The site on HndA, a subunit of the NADP-reducing hydrogenase from Bacteroides, is mostly helical and mixes oily and aromatic side chains with glutamines and charged groups. A helical minibinder has to cover the nonpolar surface without stranding the polar groups beside it. All structures and outcomes here are predictions from a structural model and have not been verified by experiment.

Target sequence: MAYQTEKNQQADICCGCGCDDESEQLRLLGELTQEYRDQGKSLIQVLYMAQGMFGALPLDVQKVVAQNMGMSLAHVSGVVSFYSFFTTQPKGKHTIRVCLGTACYVRGGKKIVEKLESILGITVGETTPDGLFSLDVARCIGSCGLAPAMMIDSEVFKQVKPEKLKELLAAYRKEGGADSD

Starting binder, for which the model finds no convincing pose: SPRRRKIMMIEELLKDFREAKERFQRKIDEVKRESGDSEEGRKEIRRLKLLKDAVKKAIDWLKEQKRKLEN

Folding the sequences together gives this model.
Amino acid sequence: MAYQTEKNQQADICCGCGCDDESEQLRLLGELTQEYRDQGKSLIQVLYMAQGMFGALPLDVQKVVAQNMGMSLAHVSGVVSFYSFFTTQPKGKHTIRVCLGTACYVRGGKKIVEKLESILGITVGETTPDGLFSLDVARCIGSCGLAPAMMIDSEVFKQVKPEKLKELLAAYRKEGGADSD
Amino acid sequence: SPRRRKIMMIEELLKDFREAKERFQRKIDEVKRESGDSEEGRKEIRRLKLLKDAVKKAIDWLKEQKRKLEN
Repeated sequence: MAYQTEKNQQADICCGCGCDDESEQLRLLGELTQEYRDQGKSLIQVLYMAQGMFGALPLDVQKVVAQNMGMSLAHVSGVVSFYSFFTTQPKGKHTIRVCLGTACYVRGGKKIVEKLESILGITVGETTPDGLFSLDVARCIGSCGLAPAMMIDSEVFKQVKPEKLKELLAAYRKEGGADSD
Repeated sequence: SPRRRKIMMIEELLKDFREAKERFQRKIDEVKRESGDSEEGRKEIRRLKLLKDAVKKAIDWLKEQKRKLEN
């Protein structure tokens, strides 16, 4: 909003080679979009480039693409929504998937989602501001007798209790600076 | 197969983006030769490097998407 202007004024002091920010990347996207338009490239190709640059296609990115392709934002947004490869929210380092299949839903999967939304401060389909967690849902992960179940990345957690969720996520917050793969 | 078709599409995009990266590098080299010592030349080189790096980010992301599909 208007208070982001003070950060831009501080950027005037920096010599710039390591001081990229979101607005500089958006300007670069505009230049790349125009170059691709001049070469006769399709909107899809531009959107793939933008997705790779930003990790997602939030509204600000879509606006830049629309402006530089000479298209309406509504048209660009429709294409983004149509292709499943595009996302409008950045993916977090860890993806949390809660099972909401019939058995898991009945046994408290909804409560798990609600608690995660409260702890993380986001809704399903979003990513935390620090980029650490994305929250998602899945239909069934094949362990109905162990409901409610969830996954973080590829690790399955069974019989998850809402009161244990903070502790569970804390292990991943401590790991955030290290790659344990 | 649908997975193989997606991999092929990614490979085509990678080719296109690598060509764009190489074009920016050639433009950088040309500016260095013709006006690398001038303030205008230095500003242009910085701009071209940022564009090259932006395309490199897209290349790296596509390579990761391809790797995920191959596994």

## Step 1: Positions 54, 58 and 71

Ala54→Leu/Ala58→Ser/Asn71→Gln changes two alanines in binder helix 2 and the terminal residue, none with an established contact. The design ranks higher and becomes the current lead. Leu54 rests against the target's Gln25, Leu28 and Met53, while Ser58 lies on Gly52 and hydrogen-bonds to the backbone of Met49 and Met53. Gln71 finds no lasting partner. The helix swaps probably supply an anchor, though neither is tested alone.

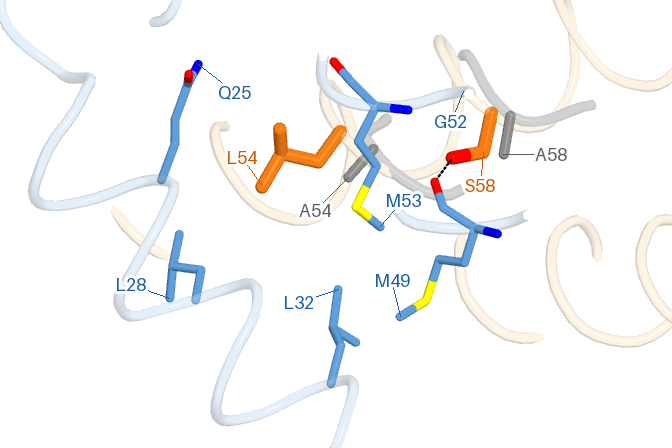
Ala54→Leu and Ala58→Ser near the target's Leu28, Met49 and Met53, with old side chains gray, new ones orange and target residues blue. These views use one predicted model apiece and draw its polar contacts as dashes; a bond that most other predictions lack is treated as absent in the text.

## Step 2: Positions 6, 13 and 51

In Lys6→Glu/Leu13→Ile/Leu51→Phe, the lysine has no steady partner, Leu13 sits against the target's Gln45 and Tyr48, and Leu51 against its Leu28 and Leu32. The variant ranks far lower, with no reliable pose. Reshaping two packed leucines may spoil the fit, but the charge reversal could also contribute.

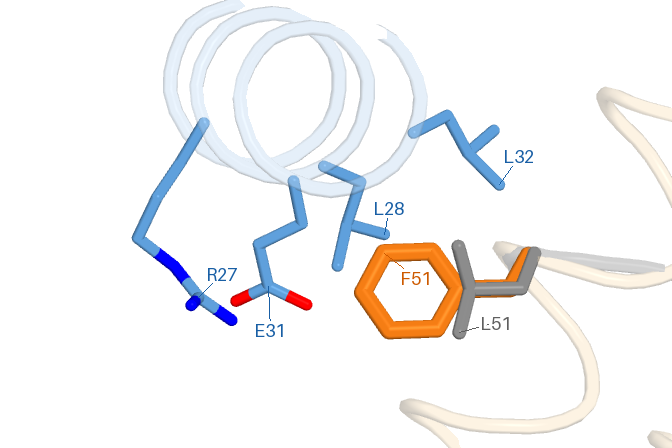
Leu51→Phe overlaid on the earlier pose, near the target's Leu28 and Leu32.

## Step 3: Positions 12, 47 and 55

Next comes Glu12→Tyr/Arg47→Lys/Val55→Glu. Glu12 grazes the target's Lys41 and Gln45, Arg47 pairs with its Glu31 close to the like-charged Arg27, and Val55 brushes its Leu32 and Met53. This combination ranks much lower and no longer docks convincingly. A carboxylate at 55, beside nonpolar residues, is a plausible but unisolated cause.

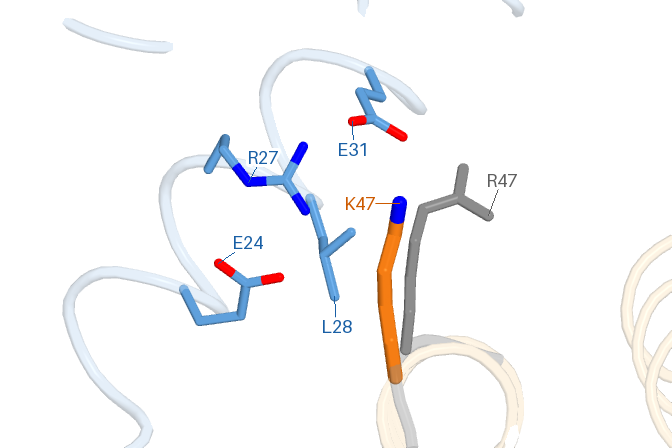
Arg47→Lys overlaid on the earlier pose, near the target's Arg27 and Glu31.

## Step 4: Position 57

Lys57→Leu replaces a helix 2 lysine that only skims the target's Gln25, Gly52 and Met53. The design ranks far lower, and its pose becomes uncertain. Such light contacts do not explain so large a drop, though the position may need a long, polar side chain.

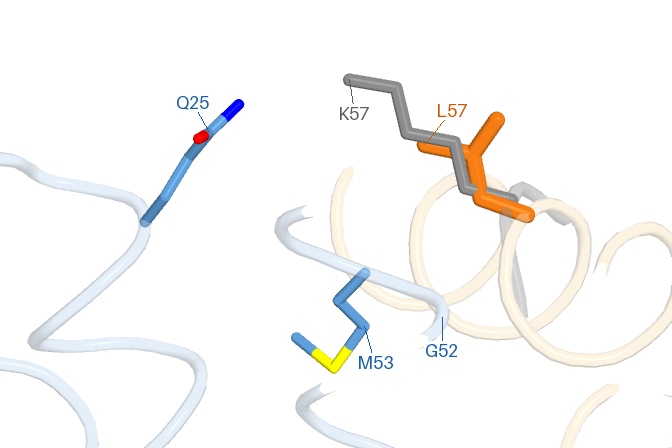
Lys57→Leu beside the target's Gln25, Gly52 and Met53.

## Step 5: Position 6

Lys6→Met removes a charge from a helix 1 position with no steady target contact. It ranks higher and is carried forward. Met6 nestles against the target's Tyr48 and Phe85, and a flexible, nonpolar chain likely suits these rings better than a charged tip does. Elsewhere, binder Glu12 gains a hydrogen bond to the target's Gln45, and Ser58 loses its bond to the Met53 backbone.

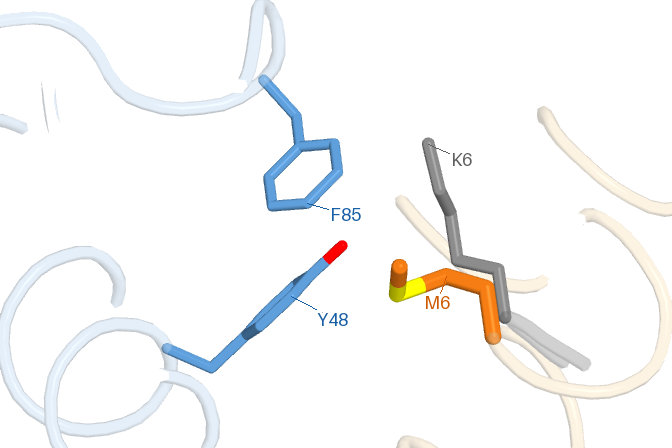
Lys6→Met beside the target's Tyr48 and Phe85.

## Step 6: Position 51

Leu51→Lys puts a charge where the leucine meets the target's Leu28 and Leu32. The result ranks lower. Lys51 keeps Leu28 and forms a salt bridge with the target's Glu31, but lets go of Leu32. Binder Arg47 gains a bridge to Glu24 and Ser58 regains its Met53 bond, while helix 1 loses the contacts of Met6 with Tyr48, Met9 with Ile44 and Glu12 with Gln45. The new polar links apparently do not repay the lost packing.

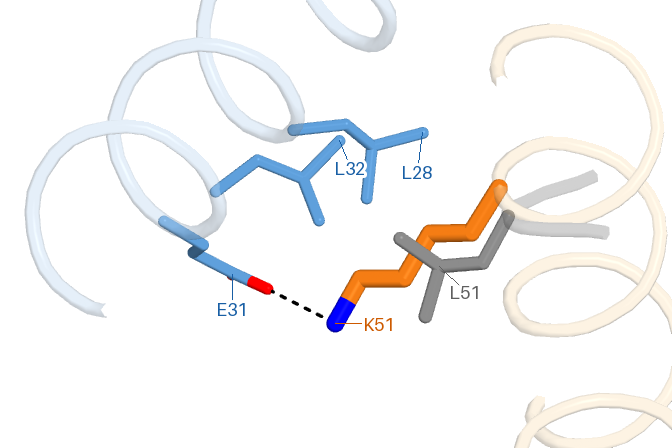
Leu51→Lys beside the target's Leu28, Glu31 and Leu32.

## Step 7: Positions 6 and 61

Met6→Gly/Trp61→Arg alters both helices. Met6 touches the target's Tyr48 and Phe85, and Trp61 covers its Tyr48, Gln51 and Gly52. The pair ranks far lower, leaving no dependable pose. Both swaps remove nonpolar cover from Tyr48, and glycine also tends to weaken a helix, so either could be responsible.

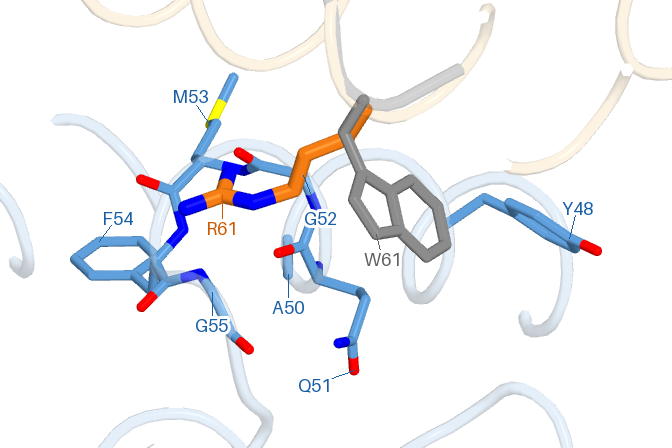
Trp61→Arg overlaid on the earlier pose, near the target's Tyr48, Gln51 and Gly52.

## Step 8: Position 9

Met9→Ile changes a helix 1 residue lying across the target's Ile44, Gln45 and Tyr48. This swap ranks lower. Ile9 only grazes Gln45, and binder Arg23 loses its salt bridge to the target's Glu35. Isoleucine is also hydrophobic, but being shorter and branched near the backbone, it probably cannot reach as far.

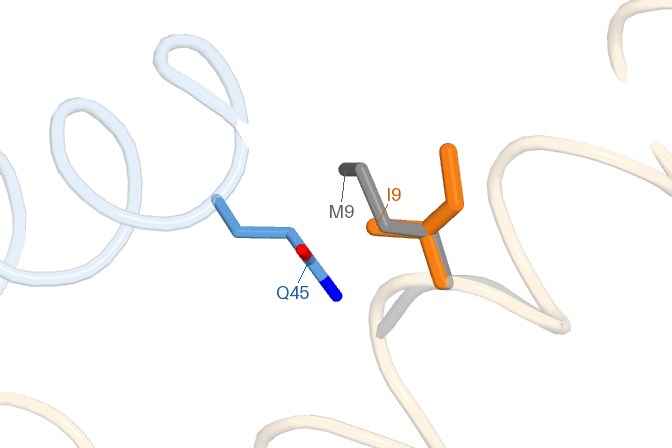
Met9→Ile near the target's Gln45, with the old binder overlaid on the new pose.

## Step 9: Positions 10, 13 and 54

Ile10→Leu/Leu13→Ala/Leu54→Phe involves three packed residues. Ile10 meets the target's Tyr48, Leu13 its Gln45 and Tyr48, and Leu54 its Gln25, Leu28 and Met53. The model ranks the variant far lower and cannot place it with confidence. Alanine may leave a gap and phenylalanine may crowd its neighbors, but the effects cannot be separated.

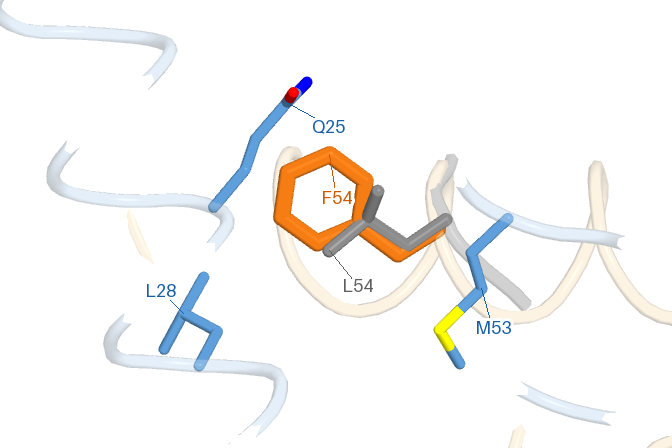
Leu54→Phe overlaid on the earlier pose, near the target's Gln25, Leu28 and Met53.

## Step 10: Position 57

Lys57→Arg keeps the charge on the residue that skims the target's Gln25, Gly52 and Met53. It ranks higher, giving a new lead. Arg57 hydrogen-bonds to Gln25 and the Met53 backbone and leans on Met53, although binder Glu12 loses its bond to the target's Gln45. The guanidinium group likely reaches acceptors that lysine engages poorly and leucine cannot bond to at all.

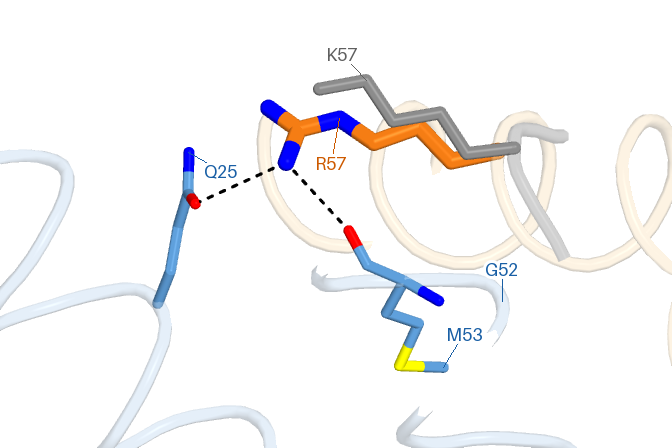
Lys57→Arg beside the target's Gln25, Gly52 and Met53.

## Step 11: Positions 51 and 58

In Leu51→Ile/Ser58→Asn, the leucine contacts the target's Leu28 and Leu32, and the serine sits on its Gly52 while bonding to the Met49 backbone. The design ranks much lower, without a credible pose. Asparagine may be too large for this close approach to the target's backbone, or isoleucine's branching may fit poorly at 51.

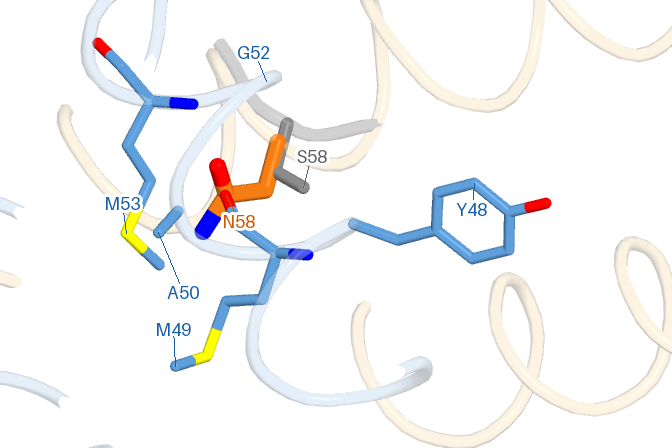
Ser58→Asn overlaid on the earlier pose, near the target's Met49, Gly52 and Met53.

## Step 12: Positions 9 and 12

Met9→Phe/Glu12→Phe replaces the methionine on the target's Ile44, Gln45 and Tyr48, and a glutamate now salt-bridged to its Lys41. Together they rank higher and take over as the current lead. The pose shifts, with Phe9 against Ile44 and Tyr48 and Phe12 against Gln45. Binder Asp16 now hydrogen-bonds to the target's Tyr36 and presses against both it and Lys41, while binder Phe17 leaves Tyr36. Broader nonpolar cover and the new seating probably both help, and neither swap can be credited alone.

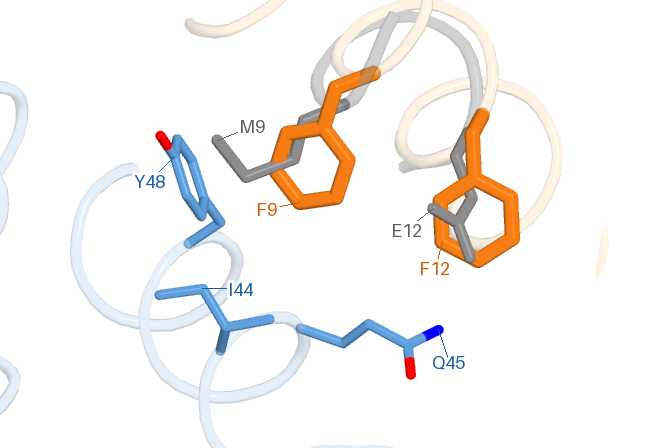
Met9→Phe and Glu12→Phe near the target's Ile44, Gln45 and Tyr48, with the old binder overlaid on the new pose.

## Step 13: Position 15

Lys15→Arg changes a helix 1 residue with no lasting target contact. The ranking is about the same, so the lead stays. Arg15 also finds no partner, and although binder Arg23 now lies near the target's like-charged Lys41, this has no evident cost.

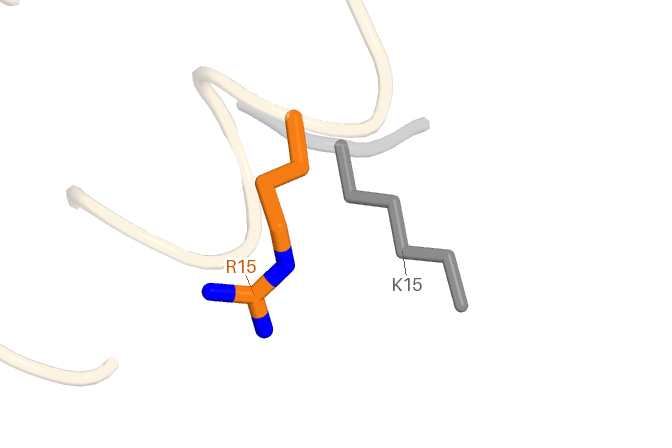
Lys15→Arg, with no target residue close enough to draw.

## Step 14: Position 5

Arg5→Glu reverses a charge early in helix 1, where the arginine has no steady hold on the target. The variant ranks about level and is not kept. Glu5 likewise engages nothing, which probably explains the tolerance.

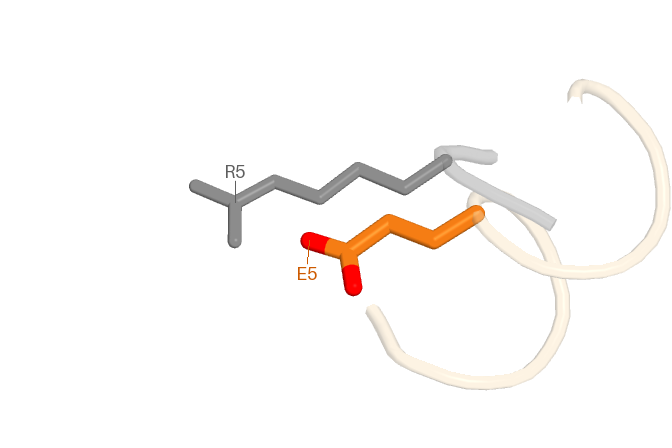
Arg5→Glu, with no target residue close enough to draw.

## Step 15: Position 35

Ser35→Ala removes a hydroxyl that has no regular target partner, in the binder's connecting loop. The ranking is essentially unchanged, and serine is retained. Ala35 also stays clear of the target, presumably too distant to matter.

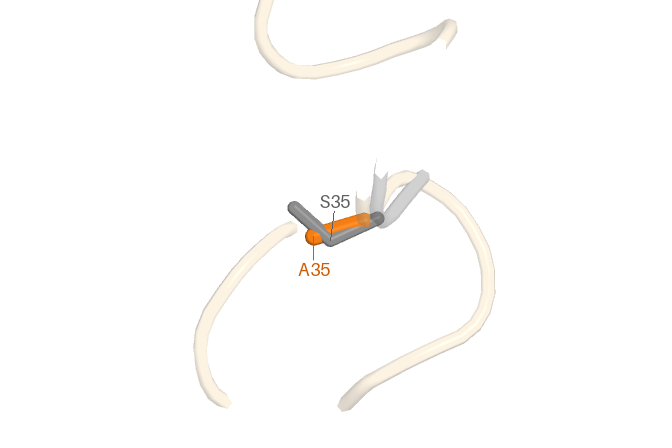
Ser35→Ala, with the old binder overlaid on the new pose and no target residue close enough to draw.

## Step 16: Positions 51 and 61

Leu51→Val/Trp61→Val shrinks the leucine on the target's Leu28 and the tryptophan spanning its Tyr48, Gln51, Gly52 and Phe85. The design ranks far lower and has no trustworthy pose. Lost packing is the likely cause, perhaps compounded by valine's weak helix preference, though the share of each swap is unknown.

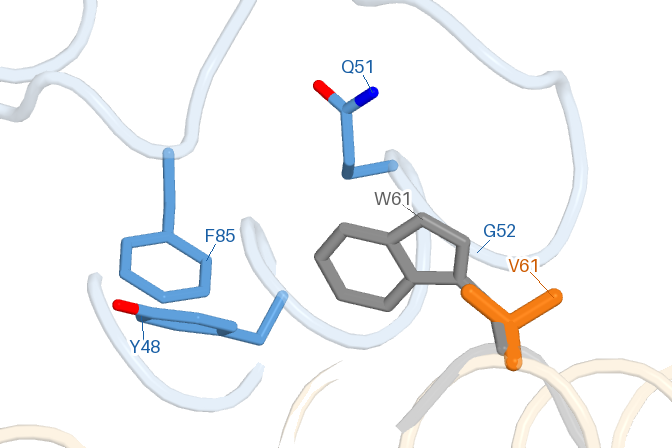
Trp61→Val overlaid on the earlier pose, near the target's Tyr48, Gln51, Gly52 and Phe85.

## What this target wants

The best design comes from step 12 and carries Lys6→Met/Met9→Phe/Glu12→Phe/Ala54→Leu/Lys57→Arg/Ala58→Ser/Asn71→Gln. It ranks far higher than the start, with a confidently predicted interface.

Final sequence: SPRRRMIMFIEFLLKDFREAKERFQRKIDEVKRESGDSEEGRKEIRRLKLLKDLVKRSIDWLKEQKRKLEQ

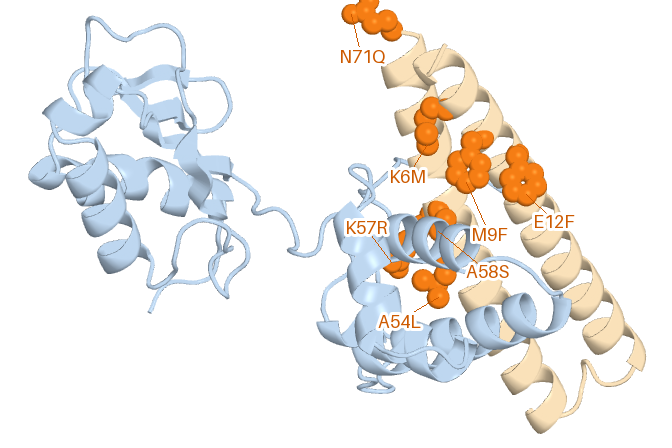
The final complex, with the target pale blue, the binder pale orange and side chains that differ from the start as orange spheres.

The predictions favor generous nonpolar cover around the target's Tyr48, supplied by binder Met6, Phe9, Leu13, Phe17 and Trp61, with Met6 and Trp61 also reaching Phe85 and Phe12 covering Gln45. They favor a second patch in which binder leucines 50, 51 and 54 meet the target's Leu28, Phe24 meets Leu32 and Val55 meets Met49.

Near the target's Met49 and Met53 backbone, the model prefers hydrogen-bond donors: a small serine at binder position 58 and a long arginine at 57. Other charged residues complete the interface, with binder Asp16 pairing with the target's Lys41, Arg23 and Lys27 with its Glu35, and Arg47 with its Glu31. Binder positions 5, 15 and 35 are indifferent to the swaps tried.

Single swaps argue against leucine at 57, isoleucine at 9 and trading the leucine at 51 for a lysine salt bridge. Replacing Leu13 or Trp61, reshaping Leu51, or enlarging Leu54 or Ser58 also looks risky in the predictions, although that evidence comes only from combined swaps.